# Antibody substitutions at the FAM13B interface

The target is human protein FAM13B.

Target sequence: IPLDELQQGGHPDNEVPFIVRHVVDYIEEHGGLEQQGLFQVNGNAETVEWLRQRYDSGEEVDLVKEADVPSAISLLRFFLQELPEPVIPGSLHIHLMQLSQDYNNEDEFGRKLRFLLQQLPPVNYSLLKFLCRFLANVASHHEEIWSANSLAAVFGPDVFHIYTDVEDMKEQEIVSRIMAGLLENYYEFF

Starting antibody Fv, numbered sequentially along each chain: VH: QVQLVESGGGVVQPGRSLRLSCTASGFTFSSYGMHWVRQAPAKGLEWVATIWYDGYNKYYADSVKGRFTFSRDNSQDTLYLQLNSLRPEDTAVYYCARDQYPDYWEPYAFDIWGQGTMVTVSS VL: AIRMTQSPSSFSASTGDRVTITCRASQDISSWVAWYQQKSGKAPKFLIYAASTLQSGVPSRFSGSGSGTDFTLTINSLQSEDFATYYCQQHYEDPLTFGQGTRVEIT

A model of the two together, with the target as the first chain:
């Protein structure tokens, strides 16, 4: 279901889908930030699928009783992966790739990225902002375990839907640099 | 010689519409982002809208958002600005301008300007 | 939206004077400021981008400086053709706002 359809009935200050807010709040409240390998370990597939079906049906889910942190993370990542359009829409990907041609000028890179974010539909922007706040929080709590770069490598593919090696290392590098930049400089961009 | 020529201005009543055109010559129009800037009589410059070279990305000032529509026809090297629901405060000279760099999707400075076309909105 | 505030709004000067016009942004915009000259009844003319880079064909008596929030345009030896209104514009983010202008008048 498209993001703009998922936002119906939300409050102006709560522009992210309920499932995303619910899962992130759970992870932050239940010691999830302390776990090594947090974003590289899949939750139990049956548990994740069962929770997913209940969120899709509108049933109440008690994550404290029914999930664990790996399952909550898997559910978050699945949500991002299954969006019909990525959080950063495919229509903007050519502009993102052009960032690599910019002779590594940080000032130009930041300005161009700022204009890119202004092209996002409001609902996509809100979700990206919420996600980046969460990931920046993870990075700040456990710098020895998780850096902005390592989190960007994990979540970049989910945010852009760029998973393949075929067009390969250059696209993945650009995606990671963009995500790491957003996490390291959160308040500059949001 | 690089040139931009605006047309379509005139005197109209509030609530009416006009369509402004800007014809480009002397450069590869399809490679450049383009802008509209207006200037009310005896006032400063106000950015109105930007359109990217392929027509995909468009930006509007809040004062005109929802009322004005910017488009381009790269086959005829022409820009269009549709001015709907015109108000007295839209009275201005409207300039089209070229973005400084070809093949970029984000704005830089405006290096070439047309002579402008006057829009007057009065009852 | 980023506000661009120019000072002074106008002033009188004589040929040969060194003239400085200030533009202040309501937030840090790095170096993303352009300057334009507009003579009465004419379209604006592009002078400077990225705070300090002079456009080809612009006389060397024009210079720009600044970063962050405070920017200046300087004319080192004012010529008779320099009496005009000058505008700054930020290119840091949408909307691309102009300053209100500074009119340079002949004494």
């Amino acid at each position: 279901i498209p993001l703009d359809e998922l936002q119906q009935g939300g409050h102006p200050d709560n522009e992210v889908p309920f499932i995303v807010r619910h899962v992130v709040d759970y992870i932050e409240e239940h010691g999830g930030l302390e776990q090594q390998g947090l974003f590289q370990v899949n939750g139990n597939a049956e548990t994740v699928e069962w929770l997913r079906q209940r969120y899709d049906s509108g049933e109440e889910v008690d994550l404290v009783k029914e999930a664990d942190v790996p399952s909550a993370i898997s559910l978050l990542r699945f949500f991002l992966q299954e969006l019909p359009e990525p959080v950063i829409p495919g229509s903007l990907h050519i502009h993102l790739m052009q960032l690599s041609q910019d002779y590594n000028n940080e000032d130009e890179f930041g300005r161009k990225l700022r204009f890119l974010l202004q092209q996002l539909p409001p609902v996509n922007y809100s979700l990206l902002k919420f996600l980046c706040r969460f990931l920046a929080n993870v990075a700040s709590h456990h710098e020895e375990i998780w850096s902005a770069n390592s989190l960007a490598a994990v979540f970049g593919p989910d945010v852009f839907h760029i998973y393949t090696d075929v067009e390969d290392m250059k696209e993945q590098e650009i995606v990671s640099r963009i995500m790491a930049g957003l996490l390291e400089n959160y308040y500059e961009f949001f | 010689q690089v040139q931009l020529v605006e047309s379509g201005g005139g005197v109209v009543q509030p609530g009416r519409s006009l369509r402004l055109s800007c014809t480009a010559s002397g450069f590869t129009f399809s490679s450049y982002g383009m802008h509209w800037v207006r200037q009310a009589p005896a006032k400063g410059l106000e950015w109105v809208a930007t359109i990217w070279y392929d027509g995909y990305n468009k930006y509007y000032a809040d004062s005109v958002k929802g009322r004005f529509t910017f488009s381009r026809d790269n086959s005829q090297d022409t820009l269009y600005l549709q001015l709907n629901s015109l108000r007295p405060e839209d009275t201005a000279v409207y300039y089209c301008a070229r973005d400084q760099y070809p093949d970029y999707w984000e704005p830089y400075a405006f290096d070439i300007w047309g002579q402008g076309t006057m829009v007057t909105v009065s009852s | 939206a980023i506000r661009m505030t120019q000072s002074p709004s106008s002033f009188s000067a004589s040929t040969g004077d060194r003239v400085t016009i200030t533009c202040r942004a309501s937030q840090d915009i790095s170096s993303w400021v352009a300057w334009y000259q507009q003579k009465s009844g004419k379209a604006p003319k592009f002078l400077i981008y990225a705070a300090s880079t002079l456009q080809s064909g612009v006389p060397s008596r024009f210079s720009g400086s600044g970063s962050g929030t405070d920017f200046t345009l300087t004319i080192n030896s004012l010529q008779s053709e320099d009496f005009a209104t000058y505008y700054c514009q930020q290119h840091y983010e949408d909307p691309l706002t102009f300053g209100q202008g500074t009119r340079v008048e002949i004494t």

Every structure here is computed, and every statement about binding rests on a prediction rather than a measurement.

## The CDR-H3, CDR-L1 and CDR-L3 loops

What happens with H:P107F in the heavy chain and L:H91F in the light chain?

The predicted effect is negative. Neither the start nor this candidate can be placed reliably on the target, so contacts cannot explain the result. The start remains the working design.

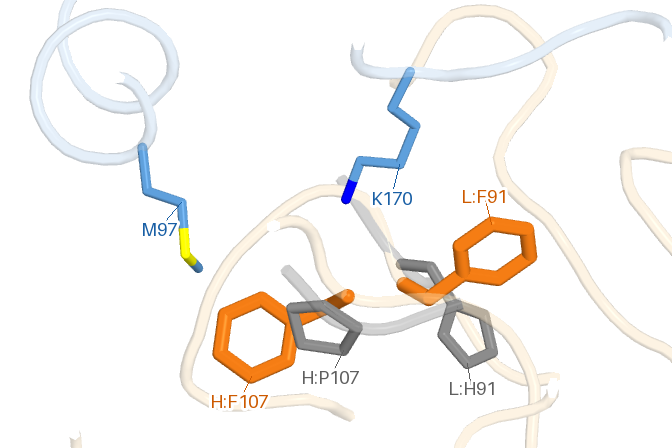
H:P107F and L:H91F near target M97 and K170, with the old binder laid onto the new pose, old side chains gray, new ones orange and target residues blue. Dashes in these pictures mark polar contacts in a single prediction; some don't hold up in repeat predictions, and the text doesn't count them.

How does L:W32Y fare alongside L:E93Q?

This candidate is predicted to bind more weakly than the start. It shrinks a CDR-L1 ring and removes a CDR-L3 charge, but its placement stays uncertain, and it is dropped.

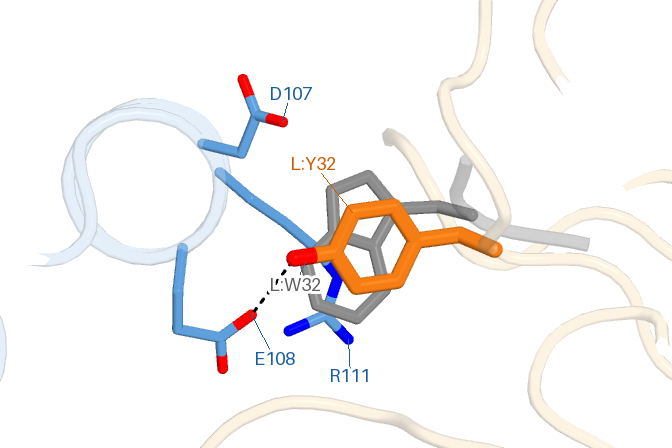
L:W32Y with target D107, E108 and R111.

What about H:D103H with L:W32L?

Again the predicted effect is negative, and the start stays. CDR-H3 loses an acid and CDR-L1 an aromatic ring, with no dependable structure to show why that matters.

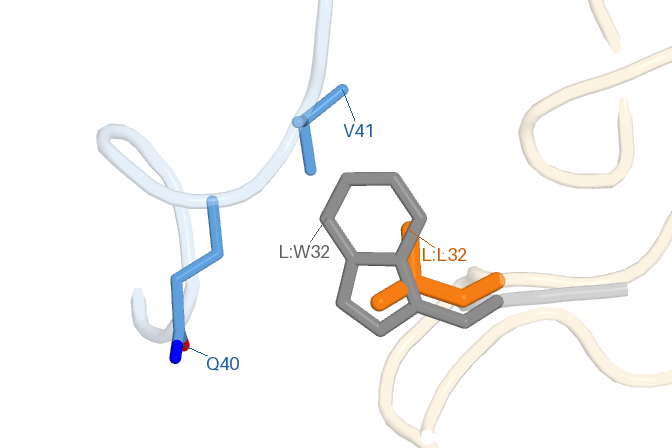
L:W32L near target Q40 and V41, with the old binder overlaid on the new pose.

What follows from combining L:W32Y and L:H91Y?

The pair is predicted to bind more tightly, and this becomes the working design. A well-defined pose now appears against target residues, written here without a prefix. L:Y32 rests against D107, E108 and R111 and hydrogen-bonds to E108, including its backbone, while the backbone of L:Y91 hydrogen-bonds to R111.

Tyrosine offers both a ring and a hydroxyl, which plausibly suits this charged patch. Yet L:W32Y brought no gain when paired with L:E93Q, and neither substitution can take sole credit.

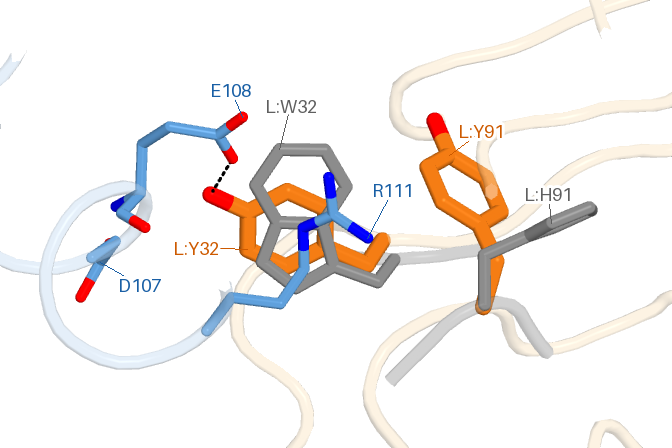
L:W32Y and L:H91Y with target D107, E108 and R111.

## Around target R111, R114 and H95

Where do L:Y91H and L:E93D lead?

Their predicted effect is strongly negative, so both are discarded. Beforehand, L:Y91 bonds to R111 and L:E93 lies against R114; afterwards, the antibody has no reliable placement. The smaller ring, the shorter acid or both could be responsible.

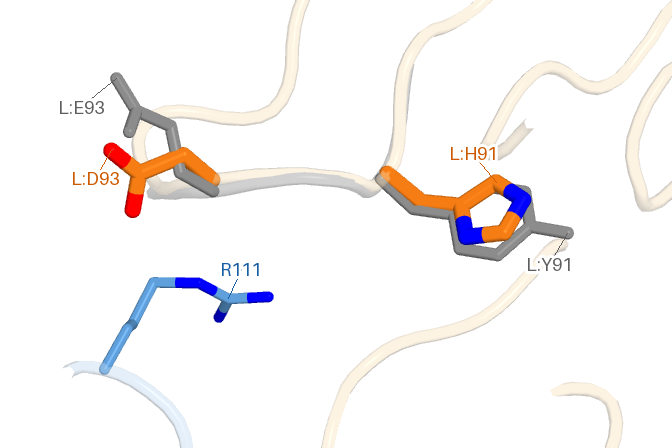
L:E93D and L:Y91H near target R111, with the old binder overlaid on the new pose.

How does H:P107A with L:Y91H compare?

It is predicted to bind far more weakly than the working design, which stays. H:P107 had touched F115 and hydrogen-bonded to R111 through its backbone, but the pose is now uncertain. Proline may hold CDR-H3 in shape, although the second substitution clouds that inference.

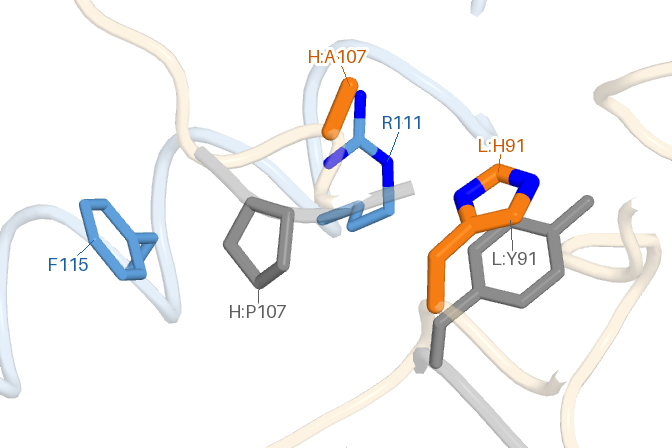
H:P107A and L:Y91H with target R111 and F115.

And if L:Y91H is paired with H:D54K?

The predicted effect is again strongly negative, and the pair is rejected. H:D54 in CDR-H2 only grazed H95, and the candidate has no trustworthy pose. All three candidates restoring L:H91 fare much worse, suggesting that tyrosine matters there, though its backbone bond does not explain why.

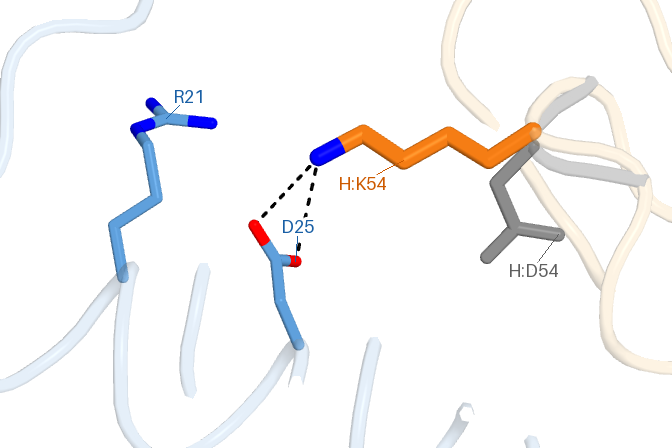
H:D54K near target R21 and D25, with the old binder overlaid on the new pose.

What does H:P107W do alone?

Much weaker binding is predicted, so proline stays. The arrangement that set it against R111 and F115 gives way to an uncertain one. Tryptophan may be too bulky here, or the loop may need proline's rigidity.

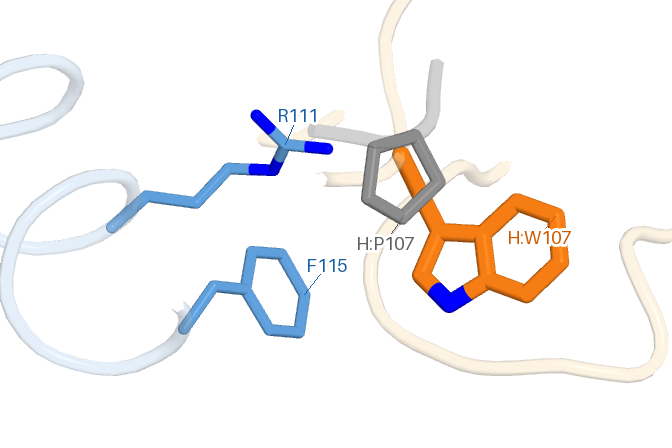
H:P107W with target R111 and F115.

## Along target D107 to Q118

What comes of H:E106A together with L:S30R?

The predicted effect is positive, and both enter the working design. H:E106 formed a salt bridge with K112 but sat close to the like-charged E108. Alanine gives up both interactions while still touching K112 and F115. In CDR-L1, serine's hydrogen bond to D107 is replaced by arginine's salt bridges to D107 and E188.

Better charge matching probably outweighs the losses, which also include contacts of H:Y59 with Q119, H:W105 with F115 and L:D94 with Q118. Each substitution's share is unknown.

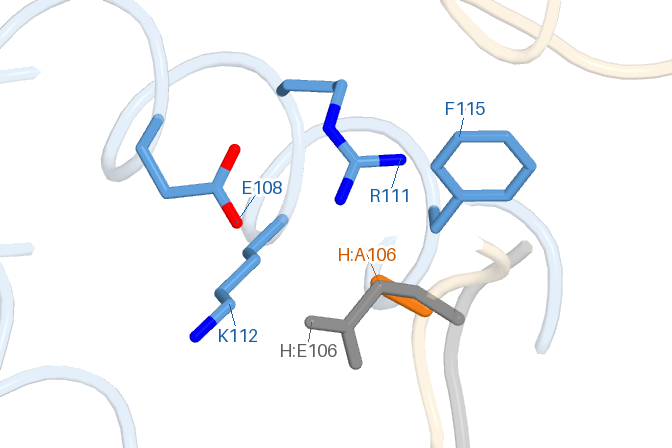
H:E106A with target E108, R111, K112 and F115.

How does the design respond to L:D94Q?

Predicted binding is essentially unchanged, and the substitution is not kept. Aspartate touched only F115; glutamine also meets Q118 and makes a backbone hydrogen bond to it. Elsewhere, H:Y59 trades F115 for Q119, and H:W105 trades Q98 for H95, so gains and losses may cancel.

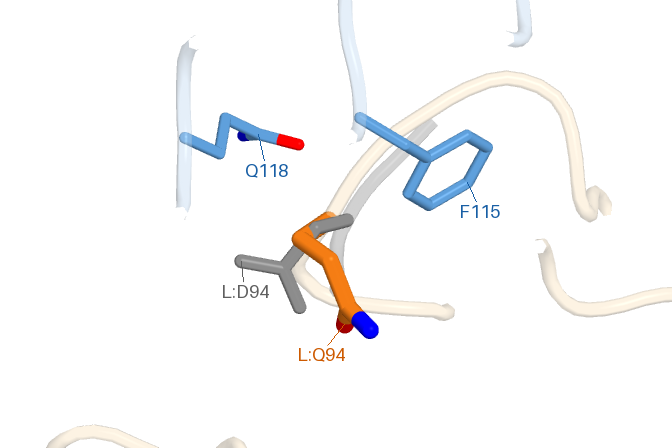
L:D94Q with target F115 and Q118.

What is the effect of H:A106T?

The predicted effect is about neutral, so alanine remains. Threonine preserves the contacts with K112 and F115 and adds a hydrogen bond to R111, while nearby heavy-chain contacts shift. The position seems to accept either small, uncharged residue; an extra hydrogen bond need not help, since it often replaces one to water.

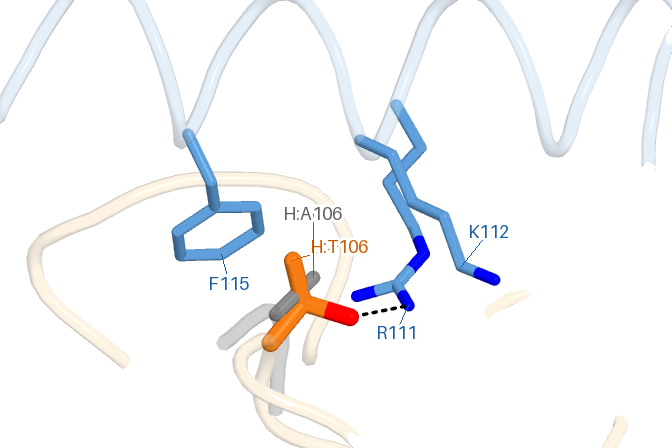
H:A106T with target R111, K112 and F115.

How does L:D94Y fare?

This candidate is predicted to bind far more tightly and becomes the working design. Tyrosine keeps aspartate's contact with F115 and adds packing and a backbone hydrogen bond with Q118. H:Y104 gains a hydrogen bond to E108, while H:Y59 leaves F115 and H:W105 stops packing against Q98.

Glutamine reached the same two partners without benefit, so the backbone bond is unlikely to be the whole reason. The broad aromatic ring may cover F115 and Q118 more effectively.

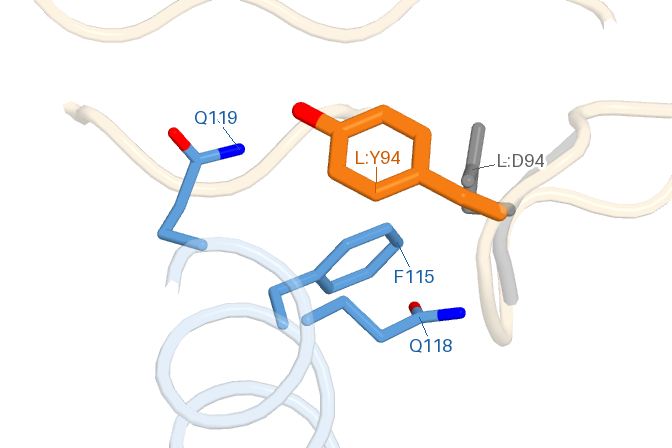
L:D94Y with target F115, Q118 and Q119.

## CDR-L1 and the heavy-chain loops

What results from H:W52L with L:Y32W?

The predicted effect is strongly negative, and neither is retained. H:W52 lay across H95, L116 and Q119, whereas leucine only brushes Q119. Neighbouring H:D54, H:N57 and H:K58 lose contacts too, although others form with Q98 and Q119. L:W32 still sits against the D107 patch but lacks tyrosine's hydrogen bonds to E108. Lost packing, lost polar bonds or both could explain the drop.

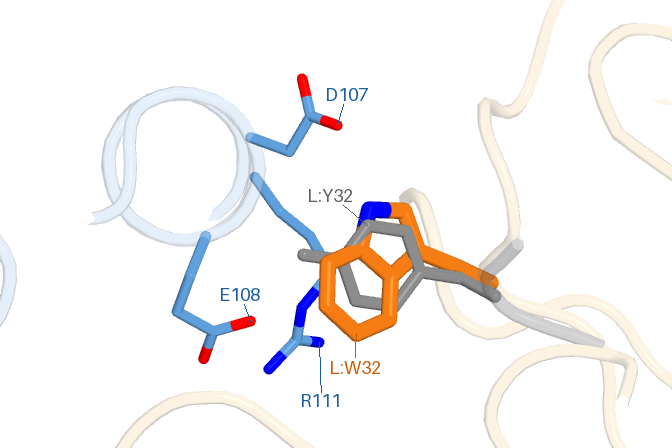
L:Y32W with target D107, E108 and R111.

What happens with H:P107I and L:Y32Q?

The candidate is predicted to bind much more weakly and is set aside. Both original residues contacted R111, with proline also meeting F115 and tyrosine D107 and E108. No dependable pose remains, so any role for lost rigidity cannot be separated from that of the missing aromatic ring.

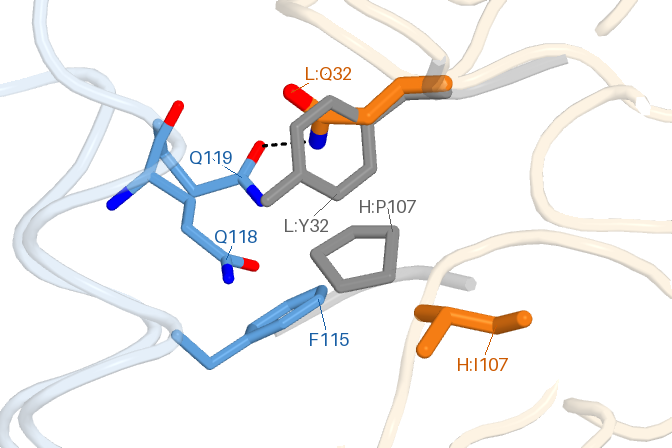
L:Y32Q and H:P107I near target F115, Q118 and Q119, with the old binder overlaid on the new pose.

## The whole interface

The best design carries H:E106A, L:S30R, L:W32Y, L:H91Y and L:D94Y. It has a confidently modelled interface and is predicted to bind far more tightly than the start.

Final sequence: VH: QVQLVESGGGVVQPGRSLRLSCTASGFTFSSYGMHWVRQAPAKGLEWVATIWYDGYNKYYADSVKGRFTFSRDNSQDTLYLQLNSLRPEDTAVYYCARDQYPDYWAPYAFDIWGQGTMVTVSS VL: AIRMTQSPSSFSASTGDRVTITCRASQDIRSYVAWYQQKSGKAPKFLIYAASTLQSGVPSRFSGSGSGTDFTLTINSLQSEDFATYYCQQYYEYPLTFGQGTRVEIT

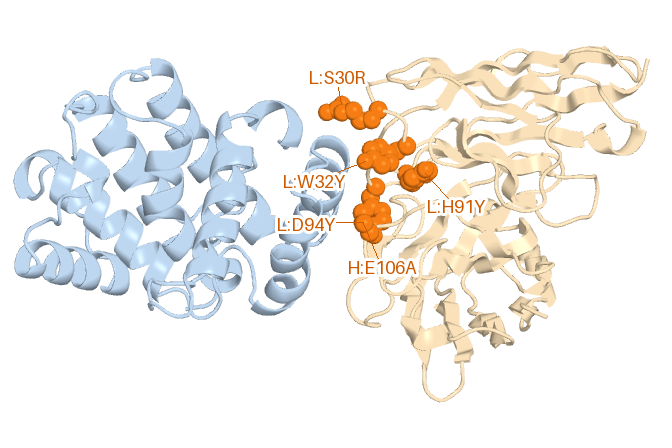
The final complex, with the target pale blue, the binder pale orange and side chains that differ from the start as orange spheres.

The predictions favor aromatic side chains over the target's helical surface: L:Y94 against F115 and Q118, and H:W52 and H:W105 against H95 and L116. Of these, only L:Y94 is tested alone. Around R111, they favor proline at H:107, tyrosine at L:91 and a tyrosine at L:32 that can hydrogen-bond to E108.

They also favor matched charges, with L:R30 facing D107 and E188, L:E93 facing R114, and a small, neutral residue at H:106. Tryptophan at H:107 is best avoided. On the less direct evidence of paired substitutions, so are histidine at L:91, an acid at H:106, leucine at H:52 and the loss of tyrosine at L:32.